The binder covers a largely nonpolar patch on the yeast cell wall synthesis Kre9/Knh1-like N-terminal domain-containing protein from Agaricales. The patch consists of a loop, the strands beside it and a rim of neighbouring loops. All structures and outcomes here come from a structural model, so they are plausible predictions that no experiment has checked.

Target sequence: MFLKSLTALALASFSAARIILQVPTNPVVGAETDINWSSDSASDPQSFTLFLLDANNLPFGLSANFGEVETSTGGTTVTIPSTVHEGQYVLRAVNSTSVDFVFATSPQFDITT

Starting design, a 94-residue minibinder: QRKYSNVATFLVYAGGRTFYVAIGRLKDDPNAYAIAVNDEDGREVFATVPAEPIADGLSRLTKVFETPDERFTVDIRFRADGDLSGARATIEFQ

The predicted pose of the binder on its target:
């Protein structure tokens, strides 16, 4: 459900989520990789879904769905699937029930073999 | 978006599975639309199809995808005079 907008009023400005996804250190196809983020607990969602996307084909190019994570953990360890090829990627934290709603996108980074 | 004037993404639940669906209207051919469907491991099918006008001011994208394991139809409908944010997609397996 979405709230109303205002001019003065459409400030229907929500307190926006402030999740900041960090670039992974030396991510390698098929290997375990630590993904870390910071969050501001005031308005951040309790959980989000973590996507890996081809940086050169957005919004297409979902390369992995790492699933839902708890915001408060500040990080998770994932395995980069062997189906991922070397290239340029971003991470996205999205609303698990409405994935067009993006809480954060990481800076672009390389994944190697 | 360099290639697309408008894009939308959503999850579609079908066959007990979750699919990431992304669509984009091409800038250089506004009647042409890219469709990508990815499973949870990032395996992708992709096609570019024309929009077909249908009743009630709607446009439809439809595509049958076939992989070694399965065959399914993607059907996407949206307001012909609107952006893709209102699009609705279904996936039906054979």
């Amino acid at each position: 459900m979405f709230l109303k907008s205002l001019t003065a009023l459409a400030l229907a400005s929500f307190s926006a989520a402030r999740i900041i996804l960090q670039v992974p250190t030396n991510p390698v196809v098929g290997a375990e990789t630590d993904i870390n983020w910071s969050s501001d607990s005031a308005s951040d969602p309790q959980s989000f879904t973590l996507f890996l996307l081809d940086a050169n084909n957005l919004p297409f190019g979902l390369s992995a769905n790492f699933g839902e994570v708890e915001t408060s953990t500040g990080g998770t360890t994932v395995t980069i699937p062997s189906t991922v090829h070397e290239g340029q990627y971003v991470l996205r934290a999205v609303n698990s029930t409405s994935v067009d709603f993006v809480f954060a996108t990481s800076p672009q980074f390389d994944i190697t073999t | 978006q360099r290639k697309y004037s408008n894009v939308a993404t959503f999850l579609v639940y079908a066959g007990g599975r979750t699919f990431y669906v992304a669509i984009g209207r091409l800038k250089d051919d506004p009647n042409a639309y890219a469709i990508a469907v990815n499973d949870e491991d990032g395996r992708e099918v992709f096609a570019t199809v024309p929009a077909e006008p249908i009743a009630d001011g709607l446009s439809r994208l439809t595509k049958v995808f076939e992989t070694p394991d399965e065959r399914f139809t993607v059907d996407i409908r949206f307001r012909a005079d609107g952006d893709l944010s209102g699009a609705r997609a279904t996936i039906e397996f054979q």

The binder's sheet lies against the target loop running from Pro59 to Leu62. Binder Gln1, Val7 and Thr9 meet target Pro59, while binder Tyr4, Ala22, Ala34 and Ala36 surround target Phe60. Binder Tyr20 and Asn38 rest on target Leu62, and hydrogen bonds extend to target Asn65, Thr83 and Asp100.

Each variant is built on the baseline, the best design so far, and its changes are kept only if it outperforms that baseline. Changes always refer to the binder.

## Variant 1

I23F, G24E, D41E and E44D together are predicted to be severely damaging. Binder Ile23 and Gly24 graze target Phe60, Glu44 grazes target Gly61, and the Asp41 backbone hydrogen-bonds to target Thr83. The variant cannot be placed reliably, so its contacts are unknown. Added bulk and charge beside the Phe60 ring are a possible cause.

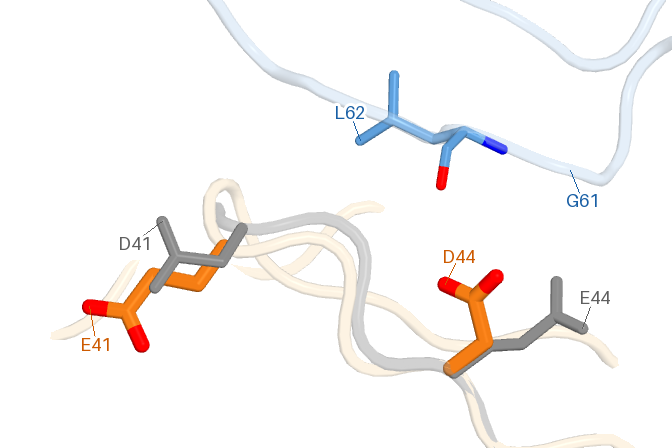
D41E and E44D, overlaid on the earlier pose near target Gly61 and Leu62, with old side chains gray, new ones orange and target residues blue. These views use one predicted model apiece and draw its polar contacts as dashes; only those that persist from model to model count as bonds in the text.

## Variant 2

With Y20T and A34D, the design is far less likely to bind, by the model. Binder Tyr20 reaches from the second strand to cover target Phe51 and Leu62 and hydrogen-bond to the Pro59 backbone. Threonine is probably too short to do the same, while aspartate brings charge to where Ala34 meets target Phe60. No dependable pose emerges to separate these effects.

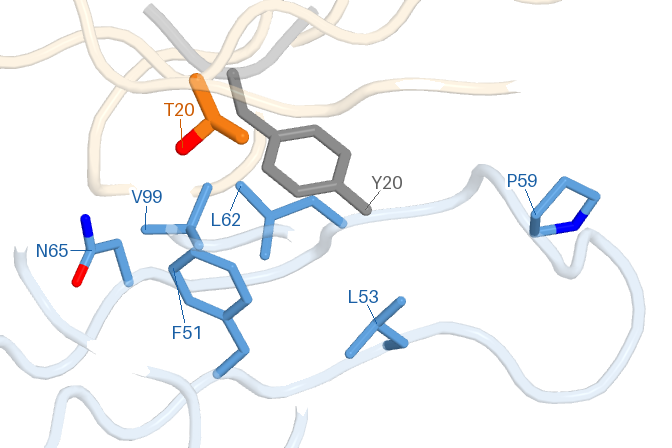
Y20T among target Phe51, Leu53, Pro59 and Leu62.

## Variant 3

Y4F, A34D, E70D and D75T are predicted to be strongly advantageous, and this variant becomes the baseline. Binder Tyr4, in a loop, lies against target Phe60, whereas Phe4 contacts both Pro59 and Phe60. Losing the hydroxyl may let the ring settle against these nonpolar residues. Asp34 keeps alanine's contact with Phe60, and positions 70 and 75 have no lasting target contact before or after.

No change can take sole credit, but the presence of A34D here shifts suspicion in variant 2 toward Y20T. In the new baseline, binder Glu44 hydrogen-bonds to target Asn57 and the Gly61 backbone, Tyr20 also reaches target Leu53, and Gln1 loses its hold.

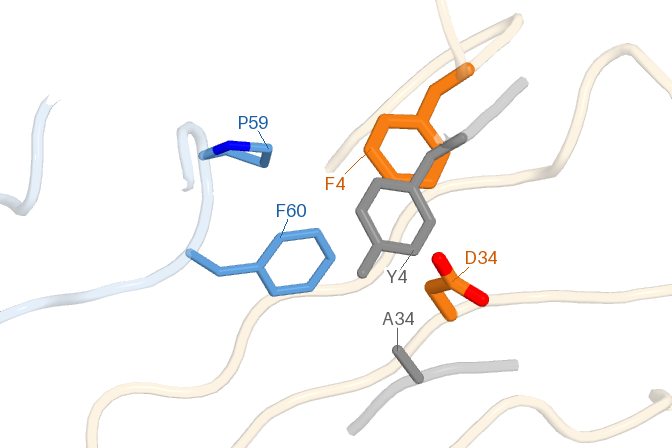
Y4F and A34D beside target Pro59 and Phe60.

## Variant 4

Combining Q1L, A22W, G24I and G42Y makes binding much less likely, by the model, and leaves the pose uncertain. Apart from Gln1, these binder residues are tiny and close to the target: Ala22 and Gly24 by Phe60, and Gly42 by Leu62 and Ser63. Large replacements probably hold the two surfaces apart.

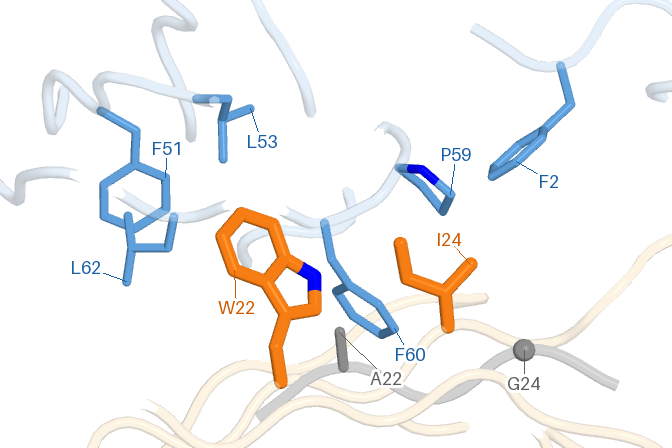
A22W and G24I with target residues including Pro59, Phe60 and Leu62.

## Variant 5

The pair A8V and E44K is predicted to do heavy damage, and no reliable complex results. Binder Ala8 only brushes target Asp100, but Glu44, on the fourth strand, bonds to target Asn57 and Gly61. Lysine reverses the charge and cannot accept hydrogen bonds as a carboxylate does, which may explain the loss.

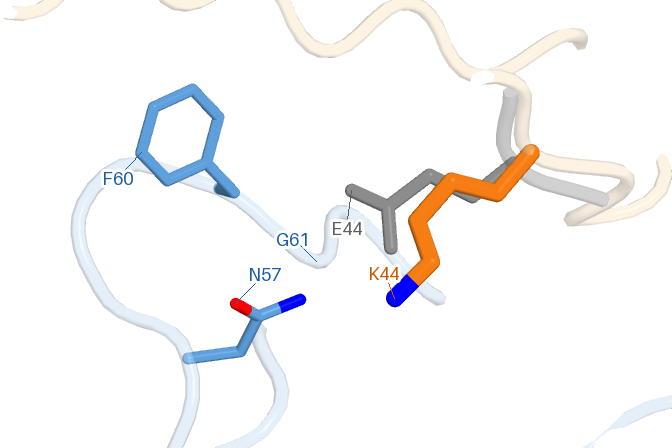
E44K overlaid on the earlier pose, near target Asn57, Phe60 and Gly61.

## Variant 6

F4I with F10I is much less likely to bind, by the model. Binder Phe4 spreads over target Pro59 and Phe60, while Phe10 has only marginal contact with target Val99. The new pose is unresolved, but branched isoleucine may be a poor substitute for a flat ring at position 4. Shrinking Phe10 could also disturb the binder's own packing.

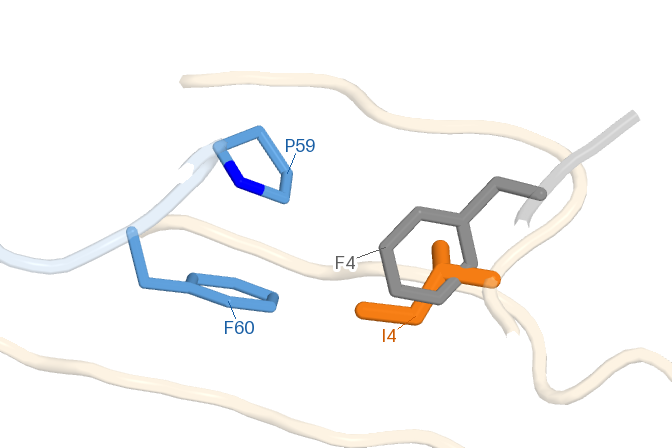
F4I next to target Pro59 and Phe60.

## Variant 7

A22M and D41S are predicted to be very damaging, with no trustworthy placement on the target. The methyl group of binder Ala22 sits against target Phe60, where methionine may not fit despite being nonpolar. Binder Asp41 bonds to target Thr83 through its backbone, which serine could in principle still do.

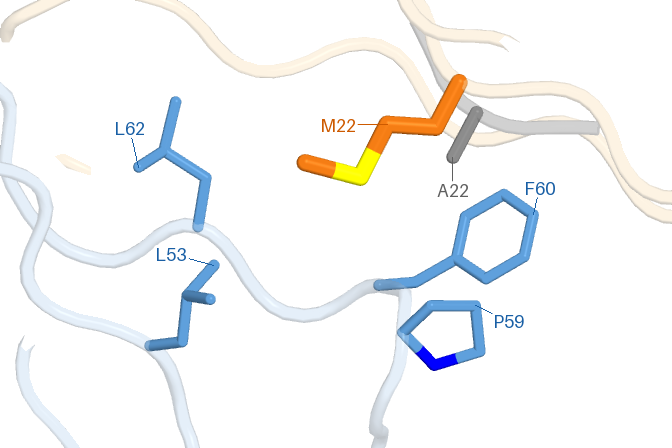
A22M near target Leu53, Pro59, Phe60 and Leu62.

## Variant 8

Pairing D41S with E44H also sharply lowers the likelihood of binding, by the model. Here the new contacts can be read. Binder Ser41 keeps the backbone bond to target Thr83, whereas His44 loses glutamate's bonds to target Asn57 and Gly61 and gains nothing lasting. This points to position 44, although a cost from D41S is not excluded.

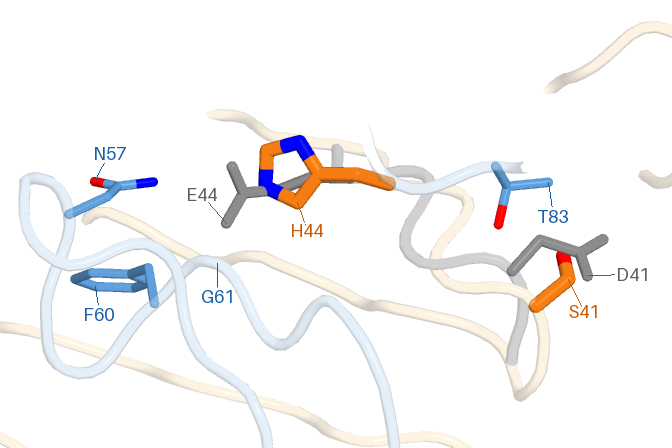
D41S and E44H with target Asn57, Phe60, Gly61 and Thr83.

## Variant 9

Severe damage is predicted for V7R and A22K. Binder Val7, on the first strand, rests on target Pro59, and Ala22 rests on target Phe60. The variant has no settled pose, plausibly because long, charged side chains are both crowded and stripped of water at these nonpolar contacts.

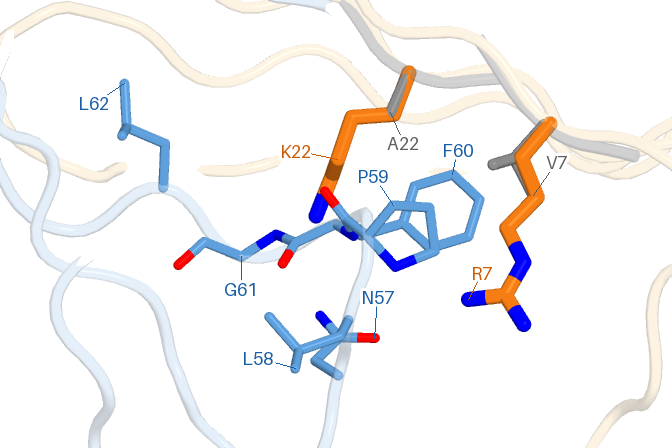
V7R and A22K overlaid on the earlier pose, beside the target segment from Asn57 to Leu62.

## Variant 10

A variant carrying F10Y, A36V, N38Q and E44D is far less likely to bind, by the model, and cannot be positioned with confidence. Binder Ala36 touches target Phe60, and Asn38 both lies against target Leu62 and bonds to its backbone. Valine adds bulk, glutamine lengthens one hydrogen-bonding side chain, and aspartate shortens another at position 44. These modest changes may upset a close fit, as might the hydroxyl added to Phe10.

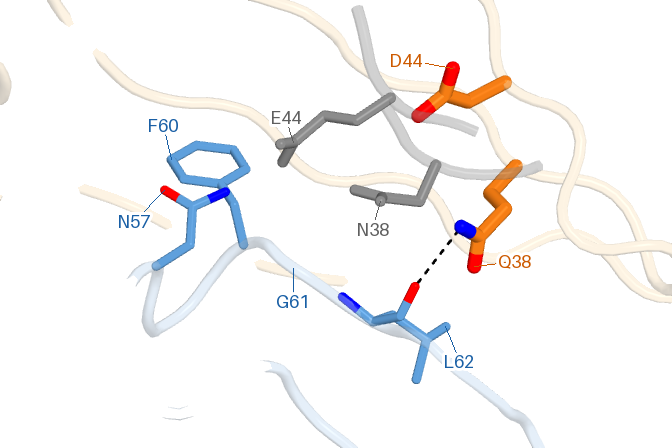
N38Q and E44D near target Asn57, Phe60, Gly61 and Leu62.

## Variant 11

Y20T and N38E together are predicted to be highly damaging, leaving no credible pose. Both binder positions normally contact target Leu62 and bond to the loop's backbone. Threonine gives up the ring that also spans target Phe51 and Leu53. Glutamate, unlike asparagine, has no side-chain hydrogen to donate, so both backbone bonds may be lost.

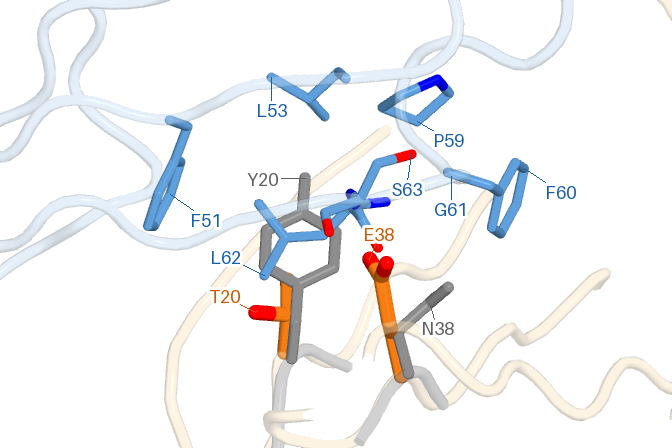
Y20T and N38E overlaid on the earlier pose, with target Phe51, Leu53 and Pro59 through Ser63.

## Variant 12

Binding becomes much less likely, by the model, with V7T, Y20F, N38I and E44W. The changes at binder positions 20, 38 and 44 remove the polar groups that can bond to target Pro59, Leu62, Asn57 and Gly61, while Thr7 puts a hydroxyl by Pro59. The pose is uncertain, but extra nonpolar surface apparently does not compensate.

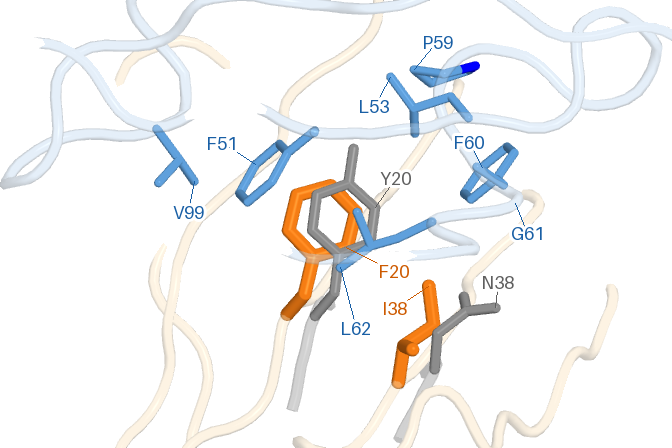
Y20F and N38I with target residues including Phe51, Pro59 and Leu62.

## Variant 13

V7I and F10Y are predicted to be strongly damaging. Isoleucine adds only one carbon where binder Val7 meets target Pro59, and tyrosine only a hydroxyl where Phe10 skims target Val99. No reliable pose is found, and the old contacts do not explain so large a loss.

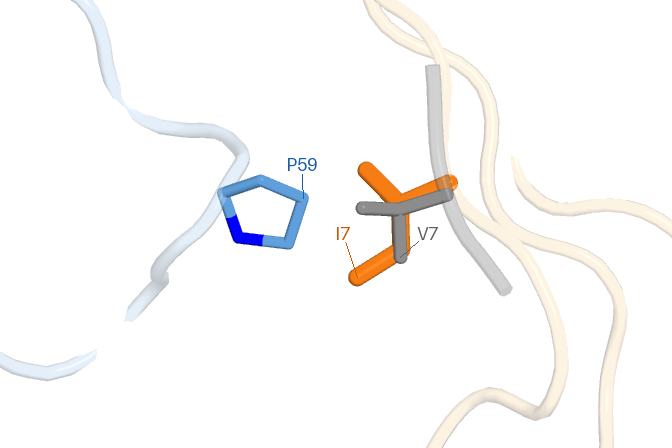
V7I beside target Pro59.

## Variant 14

With E44L and V45Y, the model finds binding far less likely and gives no firm pose. Binder Val45 has no persistent target contact, whereas leucine at position 44 cannot reproduce glutamate's hydrogen bonds to target Asn57 and Gly61. Their loss is the likelier cause, though Tyr45 could disturb the strand.

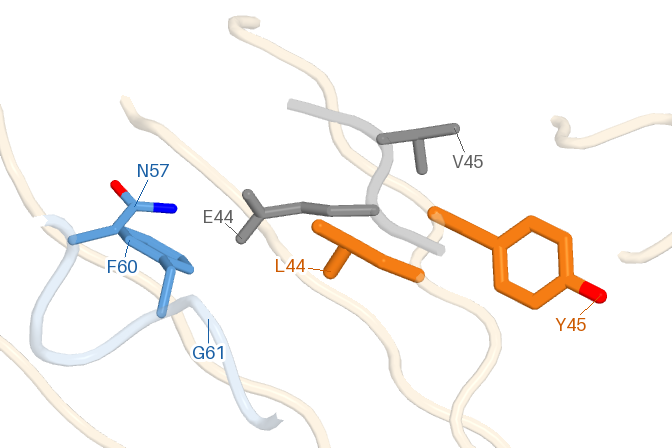
E44L and V45Y near target Asn57, Phe60 and Gly61.

## Variant 15

A22V plus N38W is predicted to be very damaging, and the complex is poorly defined. Valine may already be too large between the binder's sheet and target Phe60. Tryptophan replaces the compact amide of binder Asn38 with a broad ring, probably crowding target Leu62.

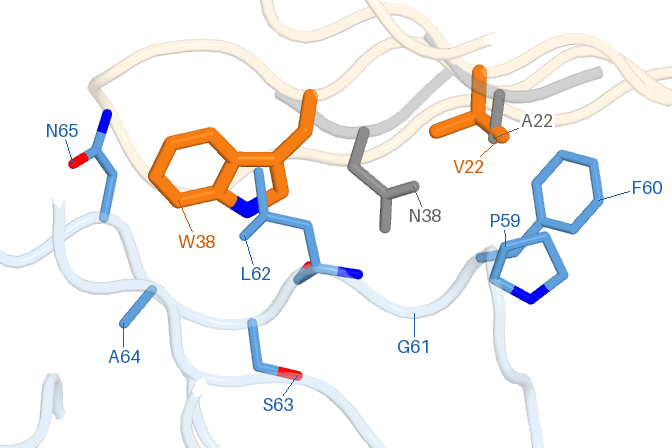
A22V and N38W along the target segment from Pro59 to Asn65.

## Variant 16

A36L and G42S leave the design much less likely to bind, by the model. Binder Ala36 meets target Phe60, and Gly42 lightly touches target Leu62 and Ser63. With no dependable new pose, crowding is only an inference, but it fits the earlier enlargements at both positions.

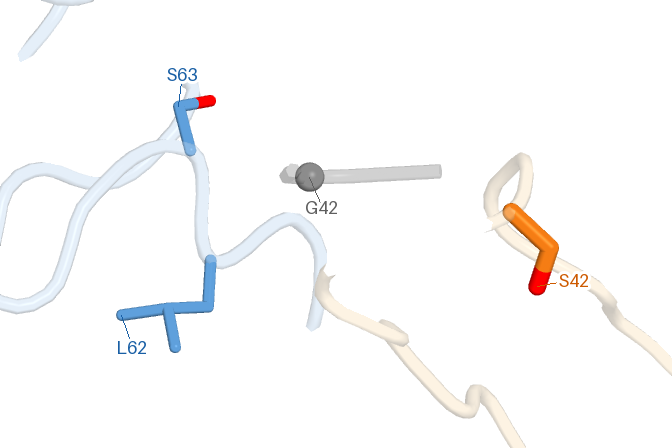
G42S overlaid on the earlier pose, next to target Leu62 and Ser63.

## Variant 17

A32R and I35V are predicted to be advantageous, and both enter the baseline. On the binder's third strand, position 32 has no lasting target contact in either form, and Val35 grazes target Phe60 as isoleucine does. The new contacts lie elsewhere: binder Asp41 now rests on target Pro81, and Arg43 on target Thr83. A small shift in how the binder sits may be responsible.

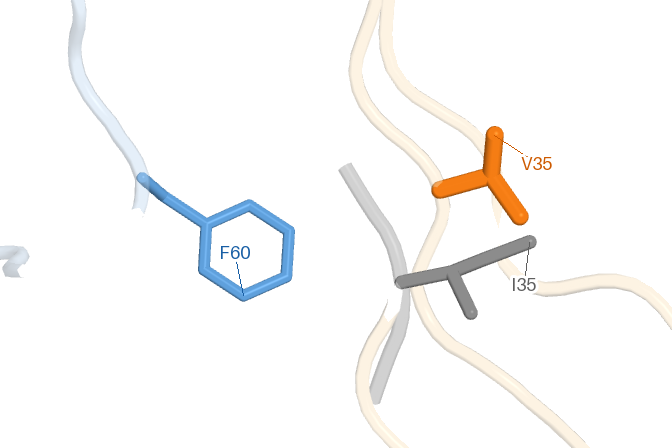
I35V near target Phe60.

## Variant 18

With N6R and S59A, the design is more likely to bind, by the model, and both changes are kept. Neither binder position, on the first and sixth strands respectively, holds a steady contact with the target before or after. The contacts therefore do not explain the gain.

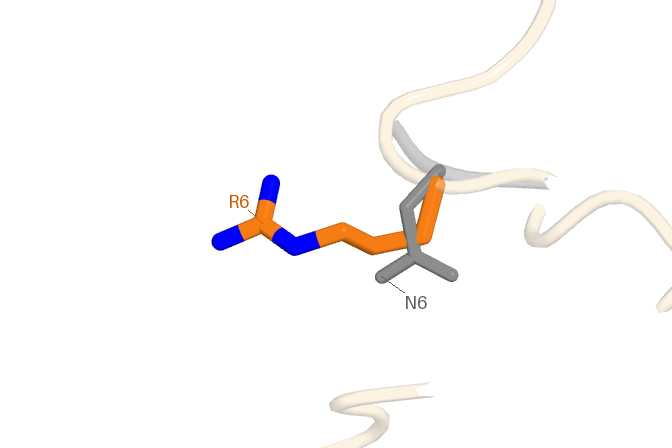
N6R, with no target residue close enough to be drawn.

## The resulting design

Variant 18 is the best overall, with a confidently modelled interface, and is far more likely to bind than the starting design, by the model. It carries Y4F, N6R, A32R, A34D, I35V, S59A, E70D and D75T.

Final sequence: QRKFSRVATFLVYAGGRTFYVAIGRLKDDPNRYDVAVNDEDGREVFATVPAEPIADGLARLTKVFETPDDRFTVTIRFRADGDLSGARATIEFQ

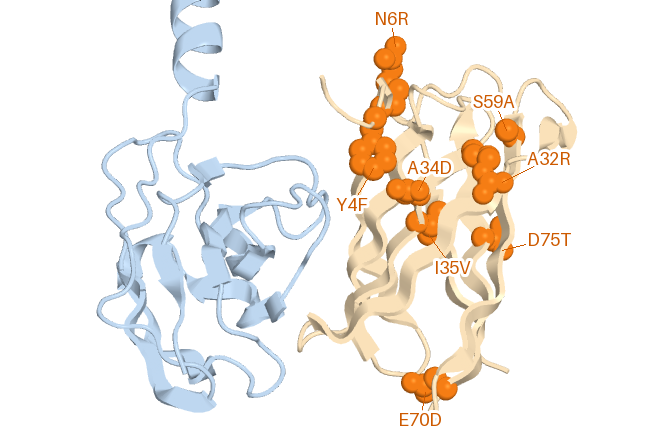
The final complex, with the target pale blue, the binder pale orange and side chains that differ from the start as orange spheres.

## What this target wants from a binder

The predictions favor a close fit around target Pro59 and Phe60: an aromatic ring at binder position 4, preferably phenylalanine, with valine at 7 and alanine at 22 and 36. Aspartate is tolerated at 34. Beside target Leu62, they favor Tyr20 and Asn38, which combine packing with hydrogen bonds to the loop's backbone.

At the rim, binder Thr9 bonds to target Asp100, and Leu11 covers target Phe51 and Val99, though neither is varied here. The backbones of binder Glu40, Asp41 and Gly42 bond to target Asn65, Thr83 and Ser63, respectively. Glutamate remains the favored residue at binder position 44, since every variant replacing it fares much worse, although its hydrogen bonds are not among the final design's steady contacts.

The predictions argue against enlarging binder positions 22, 24, 36 and 42, placing long charged side chains against target Pro59 and Phe60, or removing the polar groups that bond to that loop. Because every variant combines changes, these preferences are inferred from recurring patterns, and no single change is tested alone.